Q: A cysteine sits beside a proline in a loop at this site on a TusA family sulfurtransferase. What does an antibody Fv need to bind there?

The target: MDVEELKNLKPDLVVDARGQSCPGPMLEAKKALTKVPAGGILEVLSSDKGTRRDLPALCKKMGHEFLGYIEEGGYDRLFVRKKK

The starting Fv: VH: EVQLVESGGGLVKPGGSLRLSCAASGFTFSNYYMHWVRQTPEKRLEWVATIWPLIDLEYFPDSVKGRFTISRDNAKNSLYLQMNSLRAEDTAVYYCARSAFIGGRIYRDALGVWGQGTTVTVSS VL: DIVMTQTPLSLSVTPGQPASISCKSSQRLDDSNGDAYLNWYLQKPGQSPQLLIYYASNRFSGVPDRFSGSGSGTDFTLKISRVEAEDVGVYYCMQVSQSTDTFGGGTKVEIK

Modelled complex:
Amino acid sequence: MDVEELKNLKPDLVVDARGQSCPGPMLEAKKALTKVPAGGILEVLSSDKGTRRDLPALCKKMGHEFLGYIEEGGYDRLFVRKKK
Amino acid sequence: EVQLVESGGGLVKPGGSLRLSCAASGFTFSNYYMHWVRQTPEKRLEWVATIWPLIDLEYFPDSVKGRFTISRDNAKNSLYLQMNSLRAEDTAVYYCARSAFIGGRIYRDALGVWGQGTTVTVSS
Amino acid sequence: DIVMTQTPLSLSVTPGQPASISCKSSQRLDDSNGDAYLNWYLQKPGQSPQLLIYYASNRFSGVPDRFSGSGSGTDFTLKISRVEAEDVGVYYCMQVSQSTDTFGGGTKVEIK
């Protein structure tokens, strides 16, 4: 998805993992996904640049869809669709 | 004392398989990213595999993806590299490495502890 | 894939003199946070590699203060303010900005 499409998403859950270092944001994302309904959207806030690399891989492994990220000042907004 | 000891290297023919082991001691093994890095006869270093702590996630470069598998057994403090469909270019010294722990933070790919290496030779 | 280029391929240094090693990447290794995902290793003769510098400029535990790292974007430098005999070996940079890691080709440092 492009940035404009991402900005228009309405997440079912937002997890704030800013200030956490690896693997913190990934563990928070995995935990939060258990609370998101099937087809729902999770937004993850992360100051760790590694989350851009690793969250897509986690989504693929778990069978979910990584939608993209938006770079903000000093952190990222990362978006996941829970498939099941 | 933090230690990593590799074993399982040897001579194998192209197309063959070999399993490397890394015995860890002196730290809480289950908390750390673990890696395999190889050094070719030309002295180039090549990252080979990473396995995450606590999350079932593994990374590989394209050169070994589909042929190599990384695994860990936290109860035995052991890391493994299963190498299949070996090629001559896989000939190298294989190092086990642990992520660095600095100031309460783990740095995934800052390889702070290295083993002594085990030699794999793939030749006909 | 990010290509890492180290220069020079080798250095011959008089003991007590400074040394400087360059590492250039094909893509930026830093971000808006100011973190630079570039590490430096030394492999002494007959030994395993050892971590010297993480995230471009931070000395790892036990590394003498004569070693310093600097750089941003695509250009990074490792400096040794006064080379000692124990600093002989091959120095490698490693980018860690992607899911895949890549090393530079190495720089051999010798005492003349």

A: Comparing variants offers clues, though every structure and outcome here is computed, not measured. Numbering is sequential along each chain.

Q: Heavy-chain Trp52 rests against target Pro23, Met26 and Asp54. How does W52R rate as a mutation?

A: Harmful, most likely. No reliable binding pose is predicted. Arginine probably makes a poor substitute for a broad ring on this partly nonpolar patch.

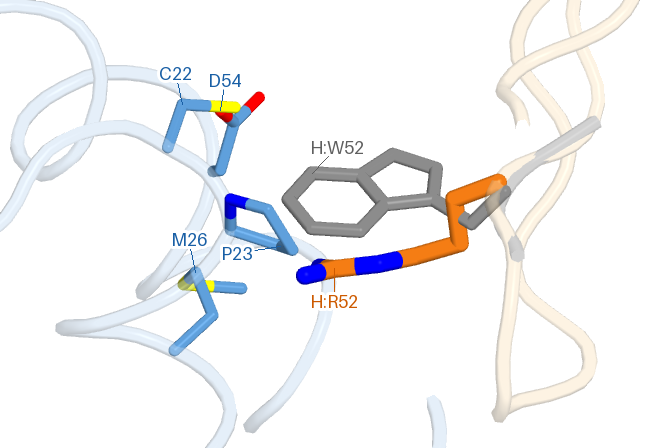
Heavy-chain W52R near target Cys22, Pro23, Met26 and Asp54, with the old side chain gray, the new one orange and target residues blue. Each close-up shows one of several predicted models, with close polar atoms joined by dashes; only those that persist from model to model count as bonds in the text.

Q: Heavy-chain Arg108 forms a salt bridge with target Asp54 but lies near the like-charged target Arg53. Would R108Y make the binder better?

A: Probably not; predicted binding is worse, and the pose is uncertain. Losing the bridge seems to outweigh any relief from repulsion.

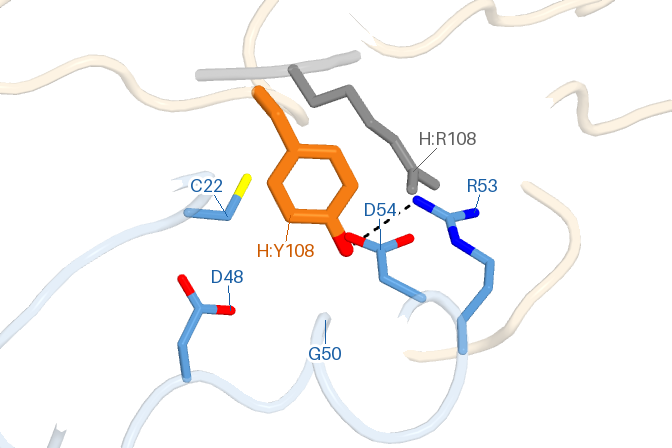
Heavy-chain R108Y with target Arg53, Asp54 and their neighbours.

Q: Light-chain Asn33 only grazes target Ser47 and Gly74. What does N33S mean for binding?

A: Essentially unaltered binding is predicted. Serine meets target Lys49, while heavy-chain Asp56 stops packing against target Lys61, perhaps an even trade. The starting design remains the baseline.

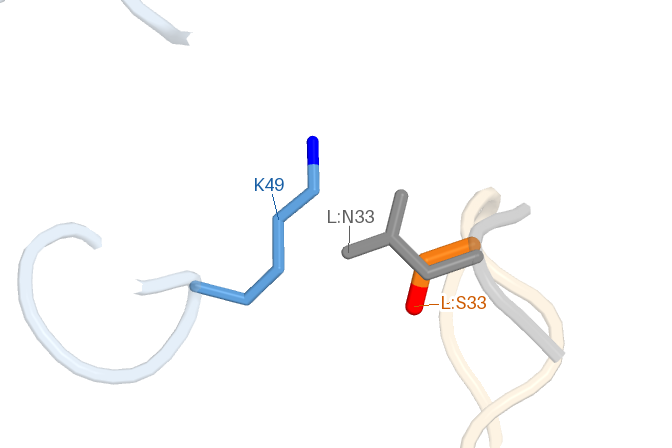
Light-chain N33S with target Lys49.

Q: Light-chain Gln98 has a backbone hydrogen bond to target Arg53. Does Q98D disrupt association?

A: Yes, association is predicted to weaken, with no dependable pose. A backbone bond need not depend on the side chain, so that contact does not explain the loss.

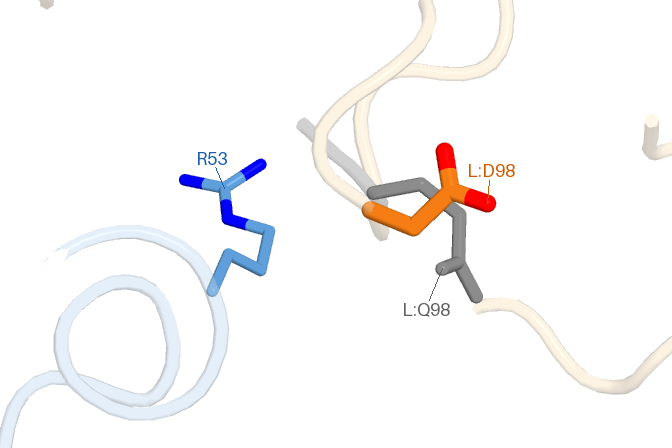
Light-chain Q98D with target Arg53.

Q: Heavy-chain Tyr59 lies against target Asp54 and Ala57, hydrogen-bonding to the aspartate. Imagine changing only Y59F. How would affinity compare?

A: Higher predicted affinity, making this the new baseline. The pose shifts, and phenylalanine meets target Lys61. Heavy-chain Tyr33 leaves target Cys22 to hydrogen-bond with target Asp54, heavy-chain Trp52 trades target Pro23 and Met26 for Ala57, and heavy-chain Pro53 reaches target Pro23. Removing the hydroxyl may allow a better seating in which another tyrosine serves the aspartate.

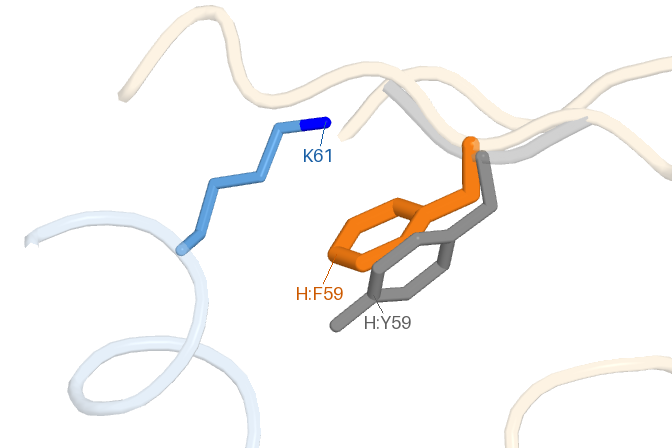
Heavy-chain Y59F with target Lys61.

Q: Light-chain Tyr37 now leans on target Arg53. How does Y37R rate?

A: Very harmful, most likely, with no convincing complex predicted. Replacing an aromatic ring with a positive charge beside that arginine plausibly turns packing into repulsion.

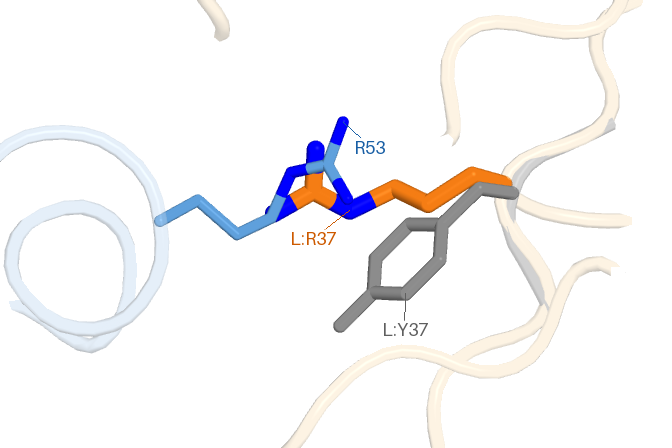
Light-chain Y37R with target Arg53.

Q: Heavy-chain Pro53 sits against target Pro23. Would P53Y improve the binder?

A: Probably not; it looks worse in the prediction, which settles on no clear pose. Tyrosine may be too bulky, or the binder's loop may need proline's rigidity.

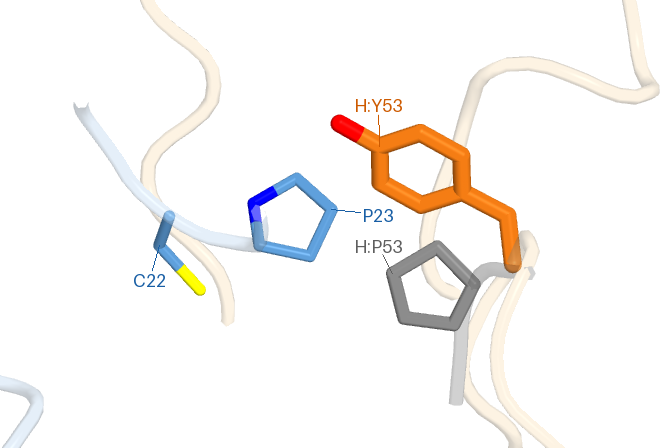
Heavy-chain P53Y with target Cys22 and Pro23.

Q: This round pairs heavy-chain Y33F and R105Y. The tyrosine hydrogen-bonds to target Asp54, while the arginine bonds to the backbone of target Ser47 and touches target Asp48. What is the consequence?

A: Greatly reduced predicted binding, without a trustworthy pose. Either lost hydrogen bond could matter, and the two mutations' effects cannot be separated.

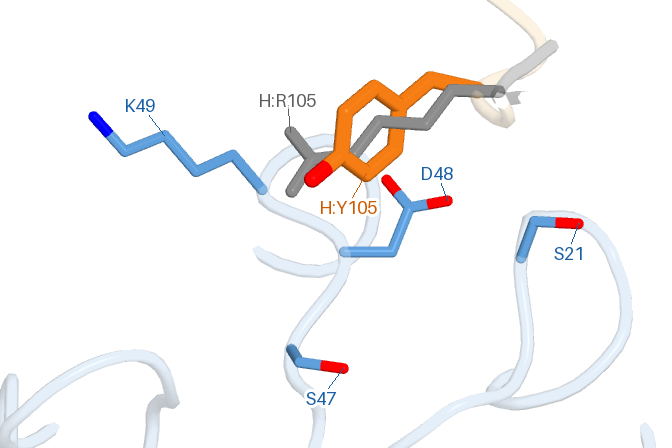
Heavy-chain R105Y with target Ser21, Ser47, Asp48 and Lys49.

Q: Light-chain Tyr37 packs against target Arg53, which light-chain Tyr55 just brushes. Do Y37R and Y55N together disrupt association?

A: Yes, severe disruption is predicted, and the pose is unresolved. Y37R alone is already very damaging, so this says little about Y55N.

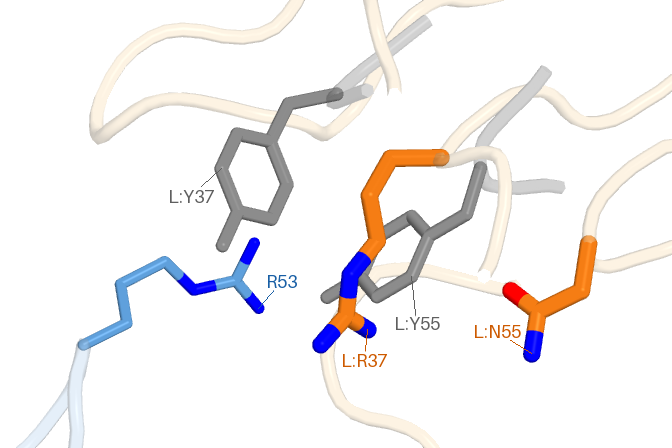
Light-chain Y37R and Y55N with target Arg53.

Q: Heavy-chain Ile55 nestles among target Met26, Leu27, Lys30 and Leu58. With only I55F added, how would affinity compare?

A: Lower predicted affinity than the baseline. Phenylalanine keeps no stable contact with the target, although heavy-chain Tyr33 regains target Cys22. This helical surface apparently suits a compact branched side chain better than a flat ring.

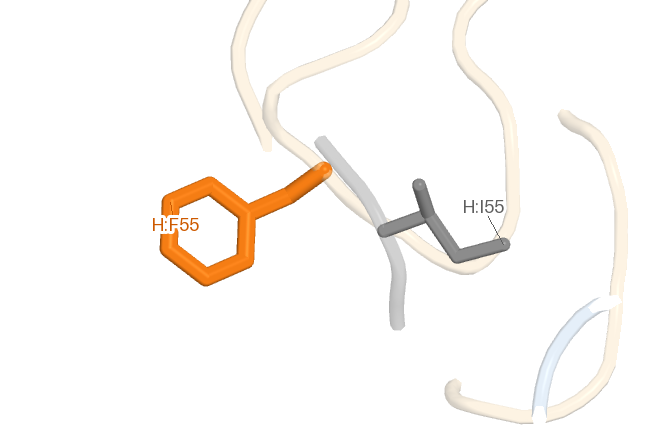
Heavy-chain I55F, with no target residue close enough to draw.

Q: Heavy-chain Ile106 makes only glancing contact with target Cys22. How does I106Y rate?

A: Beneficial, most likely, and the predicted gain carries it into the baseline. Tyrosine merely skims target Ser21 and Cys22. Elsewhere, heavy-chain Trp52 regains target Met26, heavy-chain Phe59 reaches target Ala57, and light-chain Tyr55 hydrogen-bonds to target Arg53. The benefit may therefore be indirect.

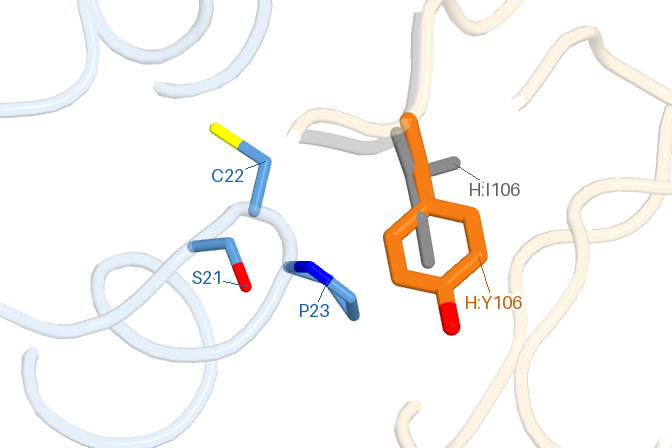
Heavy-chain I106Y with target Ser21, Cys22 and Pro23.

Q: Heavy-chain Tyr33 now touches target Pro23 while hydrogen-bonding to target Asp54. Would Y33L make the binder better?

A: Probably not; predicted binding is far worse. Leucine scarcely reaches target Cys22, and the pose moves. Heavy-chain Trp52 leaves target Ala57 for Cys22 and Pro23, heavy-chain Leu54 loses target Pro23, and a backbone bond to target Lys61 passes from heavy-chain Glu58 to Asp56. The tyrosine's hydrogen bond probably anchors the pose, which also fits the round containing Y33F.

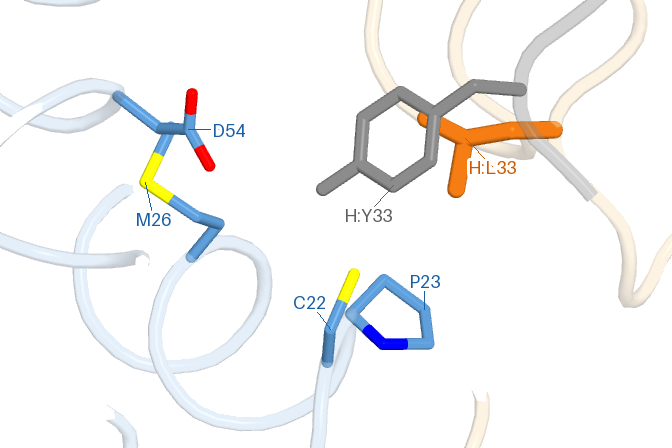
Heavy-chain Y33L with target Cys22, Pro23, Met26 and Asp54.

Q: Heavy-chain Asp109 lightly contacts target Arg53, and light-chain Ser99 rests on target Ala57. What follows from combining D109S and S99D?

A: Enhanced binding is predicted, and both join the baseline. Heavy-chain Ser109 has no lasting target contact, while light-chain Asp99 keeps target Ala57 and adds packing and a salt bridge with target Lys60. That bridge is a plausible contributor, but neither mutation is assessed alone.

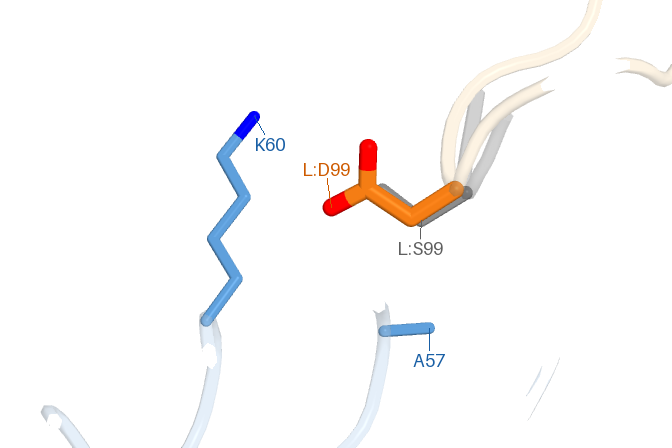
Light-chain S99D with target Ala57 and Lys60.

Q: Heavy-chain Arg108, still near target Arg53, both packs and pairs its charge with target Asp54. Does R108F disrupt association?

A: Yes, predicted association falls sharply, and no credible pose emerges. A neutral ring presumably cannot make up for the salt bridge.

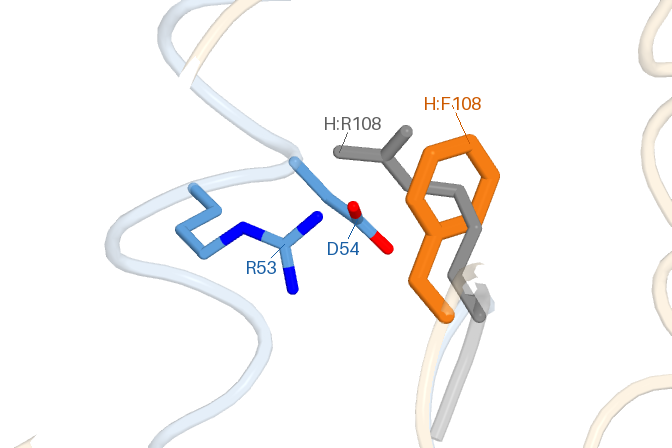
Heavy-chain R108F with target Arg53 and Asp54.

Q: Imagine that same bridging arginine changed by heavy-chain R108Y, this time on the current baseline. How would affinity compare?

A: Much lower predicted affinity, again with no firm pose. The hydroxyl offers no rescue, suggesting that the positive charge matters, though both replacements also differ from arginine in shape.

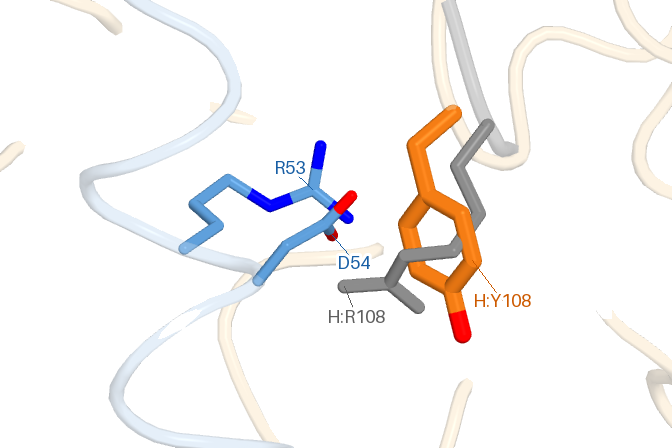
Heavy-chain R108Y with target Arg53 and Asp54.

Q: Which design comes out best overall?

A: The one carrying heavy-chain Y59F, I106Y and D109S with light-chain S99D. It is predicted to bind far better than the start, and its interface is modelled with confidence.

Its sequence: VH: EVQLVESGGGLVKPGGSLRLSCAASGFTFSNYYMHWVRQTPEKRLEWVATIWPLIDLEFFPDSVKGRFTISRDNAKNSLYLQMNSLRAEDTAVYYCARSAFIGGRYYRSALGVWGQGTTVTVSS VL: DIVMTQTPLSLSVTPGQPASISCKSSQRLDDSNGDAYLNWYLQKPGQSPQLLIYYASNRFSGVPDRFSGSGSGTDFTLKISRVEAEDVGVYYCMQVSQDTDTFGGGTKVEIK

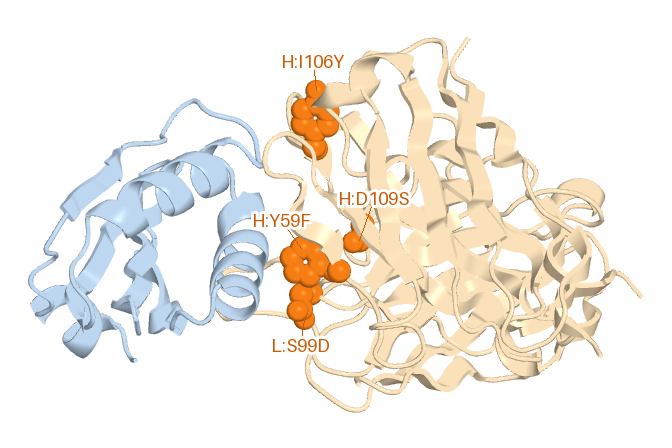
The whole final complex, with the target pale blue, the binder pale orange and side chains that differ from the start as orange spheres.

Q: What does this target want from a binder?

A: The predictions favor two partners for target Asp54: a hydrogen-bonding tyrosine at heavy-chain 33 and a salt-bridging arginine at heavy-chain 108. Beside them, target Arg53 is met by the ring of light-chain Tyr37 and a hydrogen bond from light-chain Tyr55.

On the nonpolar surface around target Pro23, Met26, Leu27 and Ala57, they favor matching shapes from the heavy chain: broad Trp52, small and rigid Pro53, branched Ile55, and phenylalanine over tyrosine at 59. They also favor tyrosine at heavy-chain 106, and an aspartate at light-chain 99 facing target Lys60, at least alongside heavy-chain Ser109.

They argue against arginine at heavy-chain 52 or light-chain 37, aromatic rings at heavy-chain 53, 55 or 108, leucine at heavy-chain 33, and aspartate at light-chain 98.